# Antibody Fv variants against the chemotaxis protein CheW

The target is CheW from Sphingomonadales: MQDLYLIVEVAGQRAALPACYVESVVEVEDIAPVPCAPPHVFGLFALRSRVLTVIDTIAALGEGRSAAGEKQAVIVTVDGHLYGLLVDNVDDVVAIEAAPAQPRALLSPGWVRFSTGVLEHEGQPLLLIDVPAMIAGPLDLAA

The starting Fv is: VH: QITLKESGPTLVKPTQTLTLTCTFSGFSSIDNLGPRSWIRQPPGKALEWLASIKALTIKTYNPSLKSRLTVTKDTSKNQVVLTMTNMDPVDTATYYCARLHLWTFDYWGQGTLVTVSS VL: DIQMTQSPSSLSTSVGDRVTITCRASQDIDNQLAWYQQKPGKAPKLLIYDASTLQSGVASRFSGSGSGTDFTFTISSLQPEDVATYFCQQDLSTPTTFGQGTKLEIK

Here is the predicted structure of the unmutated complex.
């Protein structure tokens, strides 16, 4: 079975998003902060008057925080709701037949949490992002 | 240059199945993930959305026509194909292929008139 | 389904005149409305989205207003090339639906 993936770069790591979630890629700016939001939520953005939540993917991974200024976001739909996933770079759309494999090296705790496997494209590994999990973020709050 | 072009038969007999192809070009690989839609316009009447396909497999259909419609996409050929079964003279219309971008149709093909008659 | 009703169904007026066309939605669609121009024998062209925002490259004589259920499309000064049928579209819910159109002619 062949699936389509959008290749991106997040926190210096090449990664893949299942294309079935992807609506578009946009430049985002002037993202409105949300008081008391979880750390992985960067803010709110209005795309043609529809408000969507912007996810700080670097923060979700525990790799720091996204810088201020203009950013690229991959607009995704999950359960009928729109989100923007911040990415460092967007490459191309590719078709990959092979099922995701287990990673051969240790992943950071963030990548263990928010990836579902490893794909290979042109001899290079791509971490397959678990889009719903990344949007939900670390709801595992210590009580 | 961004283009969409509809192709297929211009005359179809009642009860036959219509197959239309939309060939699109000039879109980036990312833009090609977005929806491609079929919309028809009977002579002198309102536009009617028929179906959309996003990525490779995410399909939506107008509920009033869902049982008659199938939409598929072949990314290697940059084509979207609409199949509509059991054609009737009331289905005579110009059929358009369009891109749905941010909830509006911003690029349209020239359309192809399909006449359904004996 | 959300029904879109336009008025008038046709309109004949003079070059330089102000043209007003209305569109009513069968339920509240906030500002999720677009306007299209369709010249004879041609595909529709998007003019306005979000009720009032002009699409890139669209002449400033075109404008839109309204929210909720009642929307207005205006041509401030009619030009000969504006002879067309104009349609509204709601984009709030599936299926997306269109008004029956307003045919605009010049006297």
């Amino acid at each position: 079975m062949q699936d389509l993936y959008l290749i991106v770069e997040v926190a210096g790591q090449r990664a893949a998003l299942p294309a079935c979630y992807v609506e578009s890629v946009v430049e985002v700016e002037d993202i409105a902060p949300v008081p008391c939001a979880p750390p992985h939520v960067f803010g709110l953005f209005a795309l043609r008057s529809r408000v969507l939540t912007v996810i700080d993917t670097i923060a979700a991974l525990g790799e720091g925080r996204s810088a201020a200024g203009e950013k690229q976001a991959v607009i995704v739909t999950v359960d009928g709701h729109l989100y923007g996933l911040l990415v460092d770079n967007v490459d191309d759309v590719v078709a990959i037949e092979a099922a995701p494999a287990q990673p051969r090296a240790l992943l950071s705790p963030g990548w263990v949490r928010f990836s579902t496997g490893v794909l290979e494209h042109e001899g290079q590994p791509l971490l397959l992002i678990d889009v719903p999990a990344m949007i939900a973020g670390p709801l595992d709050l210590a009580a | 240059q961004i283009t969409l072009k509809e192709s297929g038969p211009t005359l179809v007999k009642p009860t036959q199945t219509l197959t239309l192809t939309c060939t699109f070009s000039g879109f980036s690989s990312i833009d090609n993930l977005g929806p491609r839609s079929w919309i028809r316009q009977p002579p002198g009447k309102a536009l009617e959305w028929l179906a959309s396909i996003k990525a490779l497999t995410i399909k939506t259909y107008n509920p009033s026509l869902k049982s008659r419609l199938t939409v598929t996409k072949d990314t290697s050929k940059n084509q979207v194909v609409l199949t509509m079964t059991n054609m009737d003279p009331v289905d005579t219309a110009t059929y358009y292929c369009a891109r749905l971008h941010l909830w509006t149709f911003d690029y349209w093909g020239q359309g192809t008139l399909v006449t359904v008659s004996s | 389904d959300i029904q879109m009703t336009q008025s008038p169904s046709s309109l004949s007026t003079s070059v330089g005149d102000r043209v007003t066309i209305t569109c009513r939605a069968s339920q509240d669609i906030d500002n999720q409305l677009a306007w299209y121009q369709q010249k004879p024998g041609k595909a529709p062209k998007l003019l306005i989205y979000d009720a009032s925002t002009l699409q890139s490259g669209v002449a400033s004589r075109f404008s839109g207003s309204g929210s909720g259920t009642d929307f207005t499309f205006t041509i401030s000064s009619l030009q000969p090339e504006d002879v067309a049928t104009y349609f509204c579209q709601q984009d709030l819910s599936t299926p997306t639906t269109f008004g029956q159109g307003t045919k605009l002619e010049i006297k």

The site has two parts. Heavy-chain CDR-H1 and CDR-H2 cover a largely hydrophobic surface around target Leu4, Cys20, Val22, Val25 and Val93, which also includes acidic Glu23 and Asp92. CDR-H3 and the light chain surround target Arg48, Ser49 and Arg50. Numbering is sequential along each chain. All structures and outcomes here are computed, with nothing measured at the bench. Each variant is compared with the reference, the best design so far.

1. With heavy-chain His101Arg, the complex is likely no tighter or looser than the starting one. Histidine only grazes target Arg48, whereas arginine makes a backbone hydrogen bond to it but brings two positive charges together. These effects may cancel, and histidine stays.

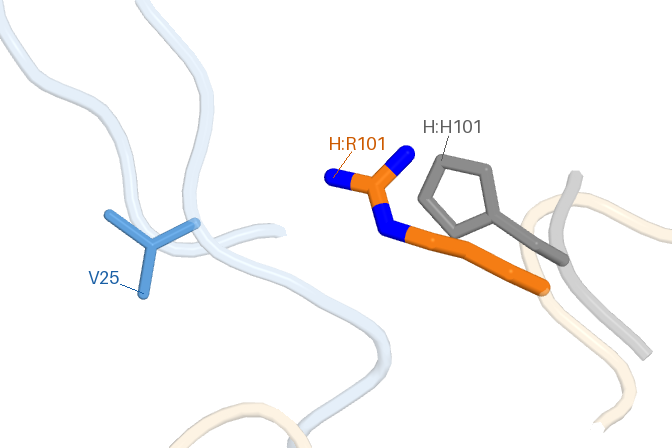
Heavy-chain His101Arg near target Val25, with the old side chain gray, the new one orange and the target blue. Throughout, dashed lines are the polar contacts of just the one model drawn; the description keeps to bonds found in a majority of the models.

2. Heavy-chain Ile58Val is predicted to outperform the reference and is carried forward. Both side chains rest against target Cys20. Heavy-chain Lys54 gains a hydrogen bond to the Cys20 backbone and heavy-chain Ala55 meets target Ala19, but both contacts also appear in variant 1, so they do not explain the gain.

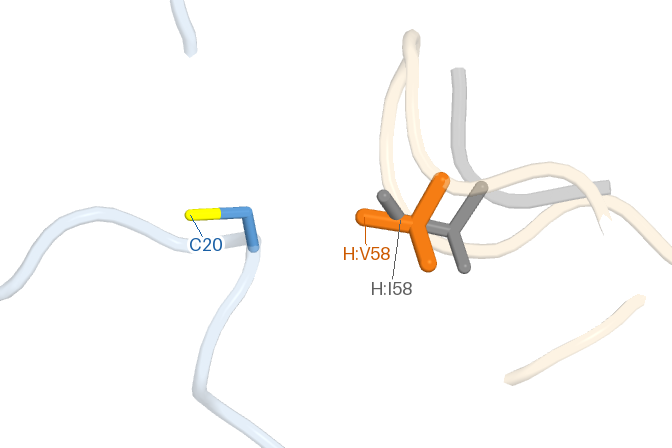
Heavy-chain Ile58Val beside target Cys20.

3. If we introduce heavy-chain Ile30Leu + light-chain Asp50Asn, we expect tighter binding, and both are kept. Heavy-chain residue 30 shifts from target Val25 to Val90. The asparagine retains the contacts with target Arg48 and Ser49 and adds a hydrogen bond to the Arg48 backbone, plausibly because an amide can donate where a carboxylate cannot. Light-chain Gln32 now bonds to that backbone too. Either substitution could be responsible.

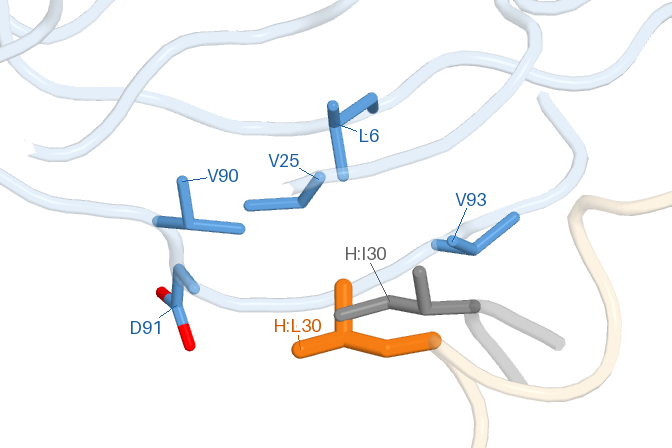
Heavy-chain Ile30Leu among target Leu6, Val25, Val90 and Val93.

4. Light-chain Asp50 returns in Asn50Asp + Asp91Glu, both on that chain, and predicted binding is about equivalent, so the reference stands. Light-chain residue 50 loses its bond to the target Arg48 backbone, while Glu91 keeps a backbone hydrogen bond to target Arg50 but drops the salt bridge. Neither lost interaction seems essential here.

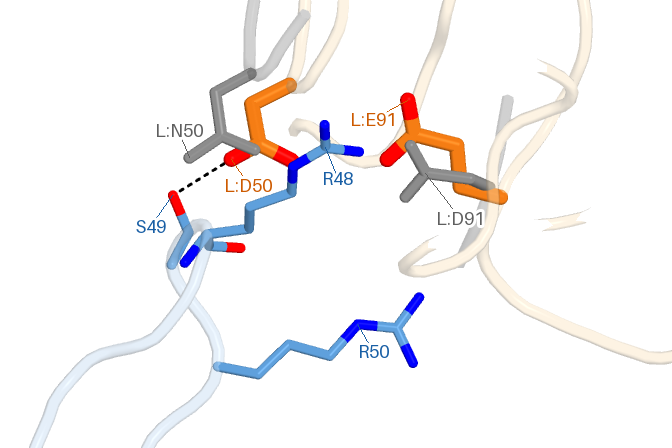
Light-chain Asn50Asp + Asp91Glu with target Arg48, Ser49 and Arg50.

5. With heavy-chain Leu30Ile + Leu56Lys, the modelled complex is less stable. Isoleucine contacts target Leu6 and Val25 instead of Val90. Where Leu56 lies against target Gln2 and Asp3, lysine merely brushes Met1, and the salt bridge from heavy-chain Lys54 to target Glu23 disappears. A disturbed CDR-H2 is a plausible cause, though the substitutions are not separated.

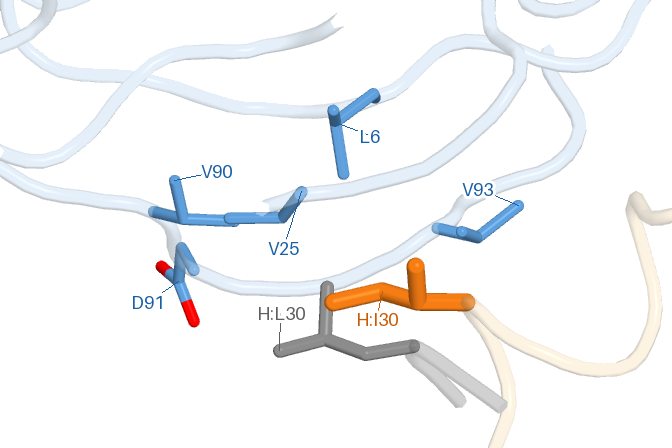
Heavy-chain Leu30Ile with target Leu6, Val25 and Val90.

6. The sequence containing light-chain Gln32Glu is computed to bind about as tightly as the reference and is not kept. Glutamate stays against target Arg50 and adds a salt bridge to it, but gives up glutamine's hydrogen bond to the Arg48 backbone. It looks like an even trade.

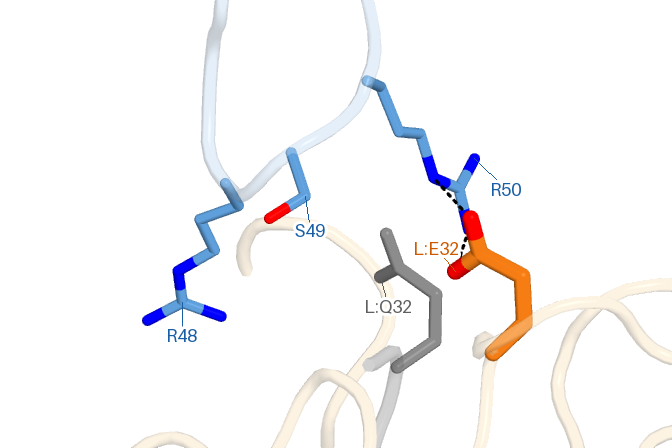
Light-chain Gln32Glu beside target Arg48, Ser49 and Arg50.

7. The complex bearing heavy-chain Leu102Val + light-chain Asp91Glu is likely much looser. Valine keeps leucine's contacts with target Leu47 and Arg48, while glutamate again loses the Arg50 salt bridge. Heavy-chain Trp103 and light-chain Gln32 lose contacts with target Arg48, as does light-chain Asn31 with target Ser49. Since variant 4 tolerates Asp91Glu, suspicion falls on the shorter valine or on the combination.

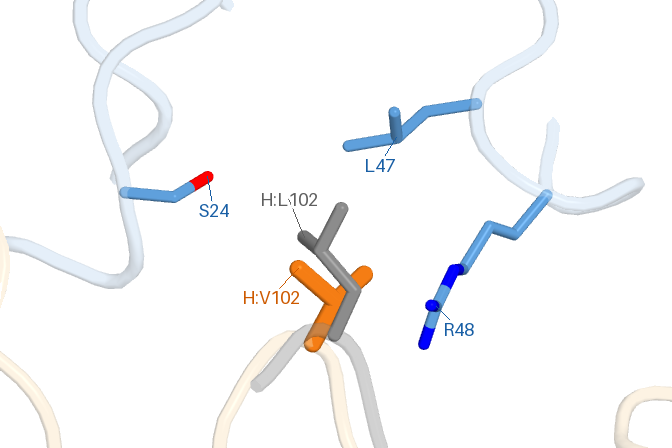
Heavy-chain Leu102Val with target Ser24, Leu47 and Arg48.

8. Against heavy-chain Leu33Tyr + Ala55Leu, the reference is predicted to be by far the better binder. In the reference, Leu33 sits on target Val22 and Val93, and Ala55 on target Ala19 and Cys20. The variant cannot be placed reliably, so crowding by either larger side chain is only an inference.

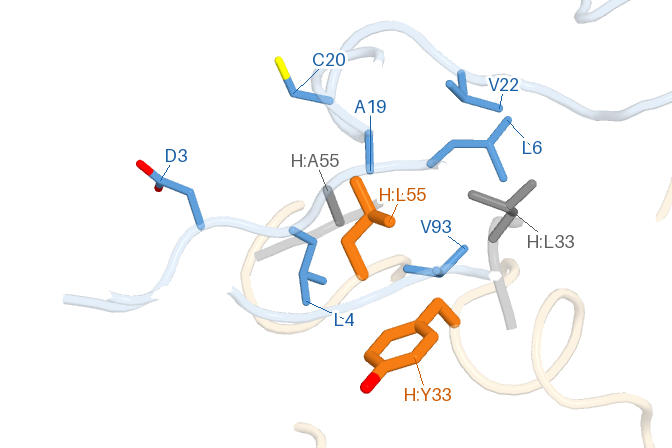
Heavy-chain Leu33Tyr + Ala55Leu with target Ala19, Cys20, Val22 and Val93.

9. If we introduce heavy-chain Leu102Asn, we expect much looser binding. Leucine lies against target Leu47 and Arg48, and with asparagine no dependable binding mode emerges. The two side chains are similar in size, which suggests that this position needs a nonpolar surface.

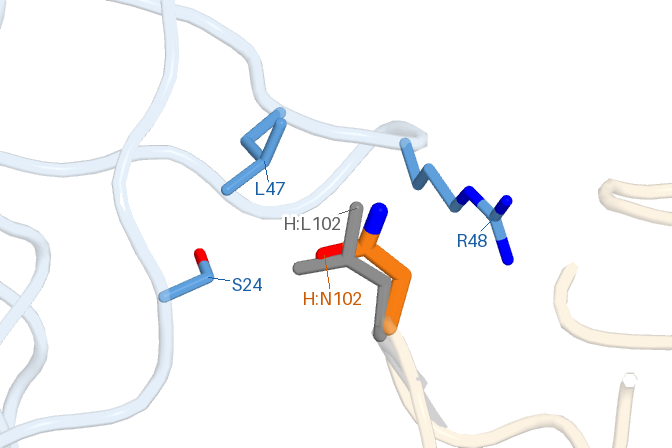
Heavy-chain Leu102Asn laid onto the reference pose, with target Ser24, Leu47 and Arg48.

10. Heavy-chain Gly34His is judged far better in predicted binding and becomes the reference. Glycine scarcely reaches target Glu23, and histidine only skims Glu23 and Ser24, so direct contact explains little. Nearby, heavy-chain Leu30 leaves target Val90 to lie against Asp92 and make a backbone hydrogen bond to it, while heavy-chain Thr57 settles on target Asp3. Replacing a flexible glycine may favor a better-fitting CDR-H1 conformation.

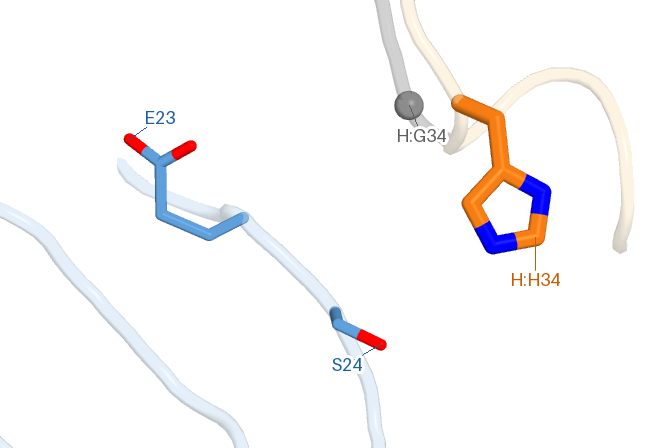
Heavy-chain Gly34His near target Glu23 and Ser24.

11. Should the binder acquire heavy-chain Leu30Ile + Ala55Gly, the complex is expected to be less stable. Isoleucine touches target Asp92 and Val93 but lacks leucine's backbone hydrogen bond to Asp92. Glycine has no methyl to set against target Ala19 and Cys20, and only grazes Leu4. Either loss could matter.

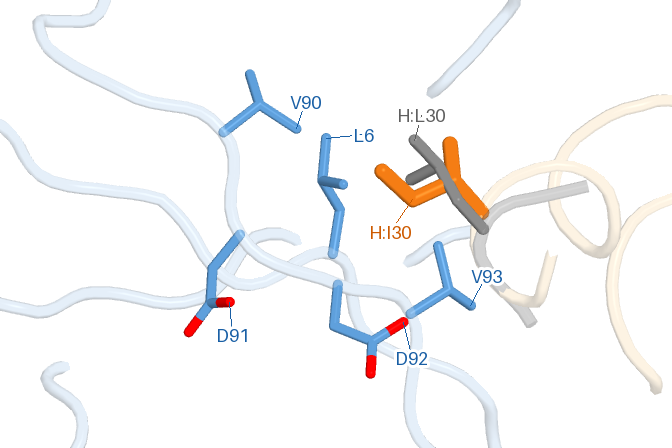
Heavy-chain Leu30Ile with target Val90, Asp92 and Val93.

12. The sequence containing heavy-chain Trp103Val is computed to bind far more loosely. Tryptophan spans target Arg50 and Leu82, its broad ring suiting both a guanidinium group and an aliphatic side chain. Valine makes no lasting contact, presumably for lack of reach, and neighboring heavy-chain Leu102 comes away from target Ser24 and Leu47.

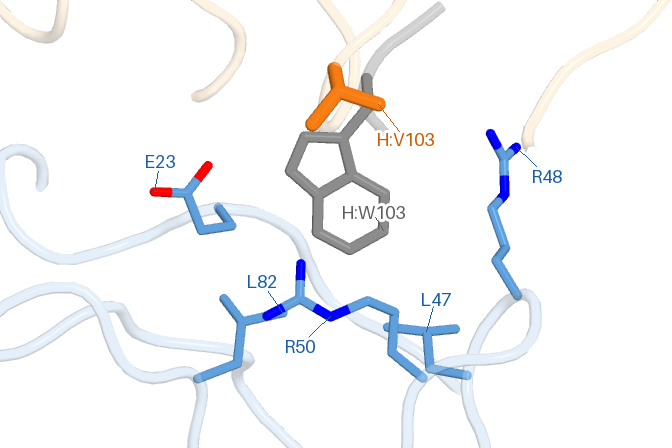
Heavy-chain Trp103Val with target Leu47, Arg48, Arg50 and Leu82.

13. With heavy-chain Leu102Asp + light-chain Leu92Phe, the complex is likely much looser. Aspartate gains a salt bridge to target Arg48 but loses the backbone bond to it and the packing on Ser24 and Leu47. Light-chain Leu92 hardly meets target Arg50, and phenylalanine finds no steady partner. Lost nonpolar packing at heavy-chain 102 would fit variant 9, although the phenylalanine may contribute.

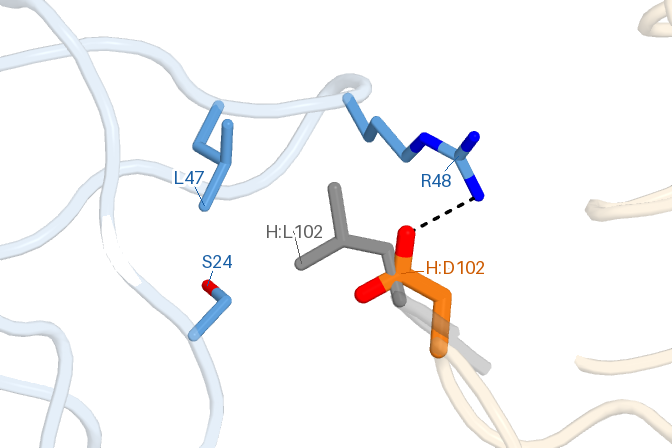
Heavy-chain Leu102Asp beside target Ser24, Leu47 and Arg48.

14. Against heavy-chain Leu30Trp, the reference remains the better predicted binder. Tryptophan reaches target Leu6, Val25 and Val90 but abandons the packing and backbone hydrogen bond at Asp92. The added hydrophobic contact apparently does not repay that loss.

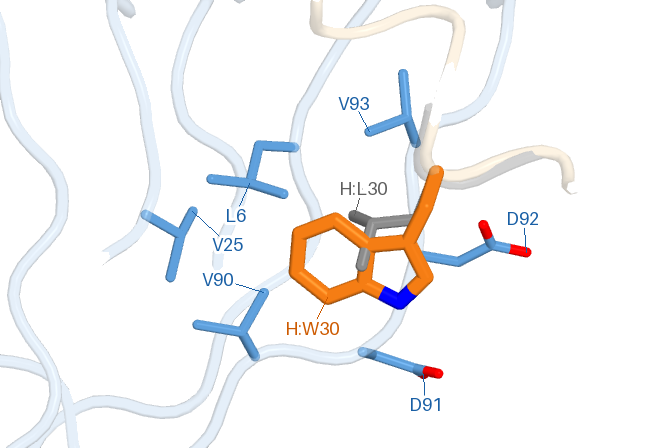
Heavy-chain Leu30Trp among target Leu6, Val25, Val90 and Asp92.

15. If we introduce heavy-chain Thr57Ala, we expect looser binding. Threonine both touches and hydrogen-bonds to target Asp3, and alanine does neither. The backbone bonds from heavy-chain Leu56 to target Asp3 and from heavy-chain Leu30 to target Asp92 also go, so the threonine may help seat both loops.

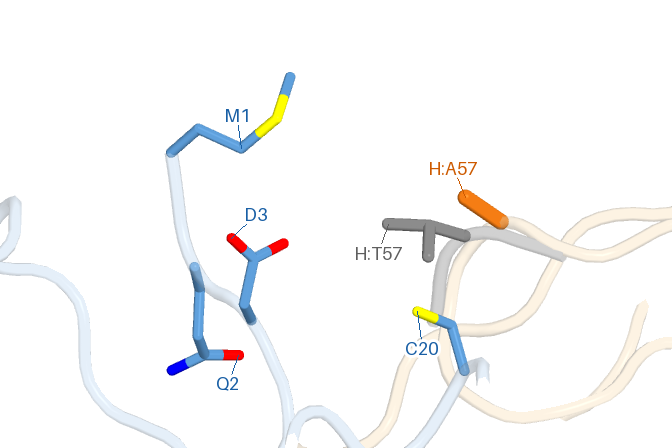
Heavy-chain Thr57Ala near target Met1, Gln2, Asp3 and Cys20.

16. Heavy-chain Leu33Arg is judged far worse in predicted binding. Leucine nestles among target Val22, Ser24 and Val93, where a long, charged side chain would probably be costly to bury. The variant yields no trustworthy arrangement in which to check this.

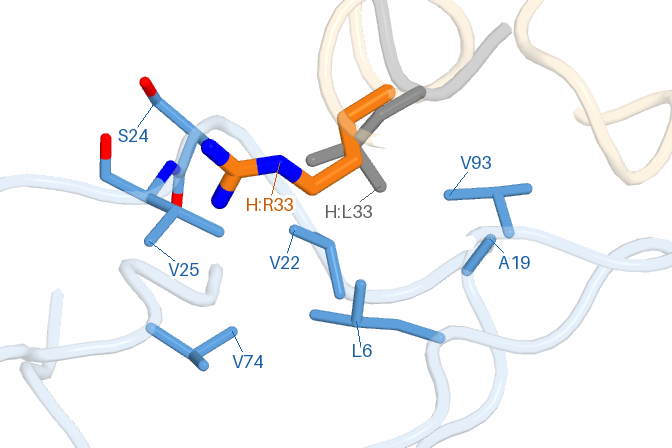
Heavy-chain Leu33Arg laid onto the reference pose, with target Val22, Ser24 and Val93.

17. With light-chain Gln32Tyr + Asn50Tyr, the modelled complex is far less stable. Tyr32 still lies on target Arg50 but loses glutamine's hydrogen bonds to it and to the Arg48 backbone. Light-chain Tyr50 spreads across target residues 48 to 50, bonding to Arg50 instead of Ser49. Heavy-chain Leu30 and Leu102 both lose their backbone bonds to the target, suggesting that the added bulk displaces the Fv.

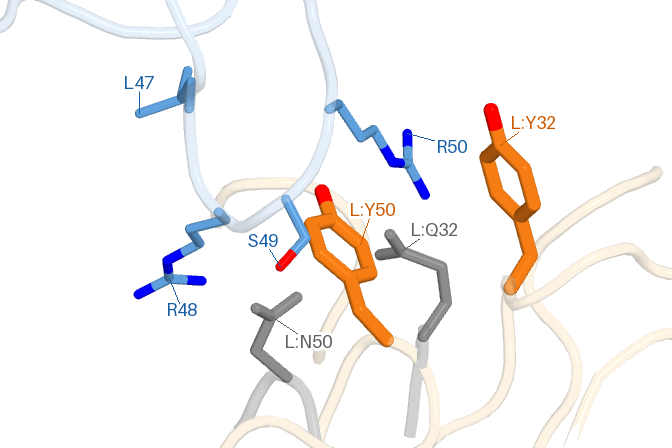
Light-chain Gln32Tyr + Asn50Tyr with target Leu47, Arg48, Ser49 and Arg50.

The best design overall is variant 10, predicted to bind far better than the start. It carries heavy-chain Ile30Leu + Gly34His + Ile58Val and light-chain Asp50Asn.

Its sequence is: VH: QITLKESGPTLVKPTQTLTLTCTFSGFSSLDNLHPRSWIRQPPGKALEWLASIKALTVKTYNPSLKSRLTVTKDTSKNQVVLTMTNMDPVDTATYYCARLHLWTFDYWGQGTLVTVSS VL: DIQMTQSPSSLSTSVGDRVTITCRASQDIDNQLAWYQQKPGKAPKLLIYNASTLQSGVASRFSGSGSGTDFTFTISSLQPEDVATYFCQQDLSTPTTFGQGTKLEIK

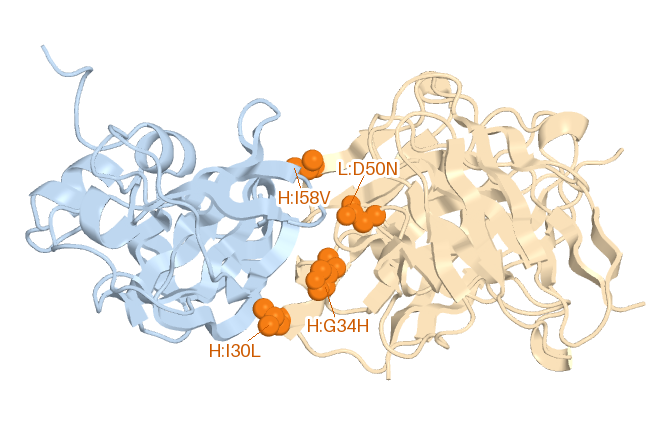
The final complex, with CheW pale blue, the Fv pale orange and the side chains that differ from the start as orange spheres.

Against CheW, the predictions favor well-fitted hydrophobic side chains surrounded by hydrogen bonds. On the heavy chain, that means Leu102 on target Leu47 and Arg48, Trp103 on target Arg50 and Leu82, and Leu33 on target Val22 and Val93. They also favor heavy-chain Leu30 with its backbone bonded to target Asp92, and Thr57 bonded to target Asp3. Heavy-chain His34 and Val58 are preferred too, perhaps through loop shape. On the light chain, modest polar side chains at 32, 50 and 91 suit target Arg48, Ser49 and Arg50, and extra negative charge brings no evident gain.

The predictions argue against polarity at heavy-chain 102, arginine at 33, tryptophan at 30 and trimming 57 or 103. Less certainly, because those substitutions come in pairs, they discourage resizing heavy-chain Ala55, putting lysine at heavy-chain 56, and placing tyrosines at light-chain 32 and 50.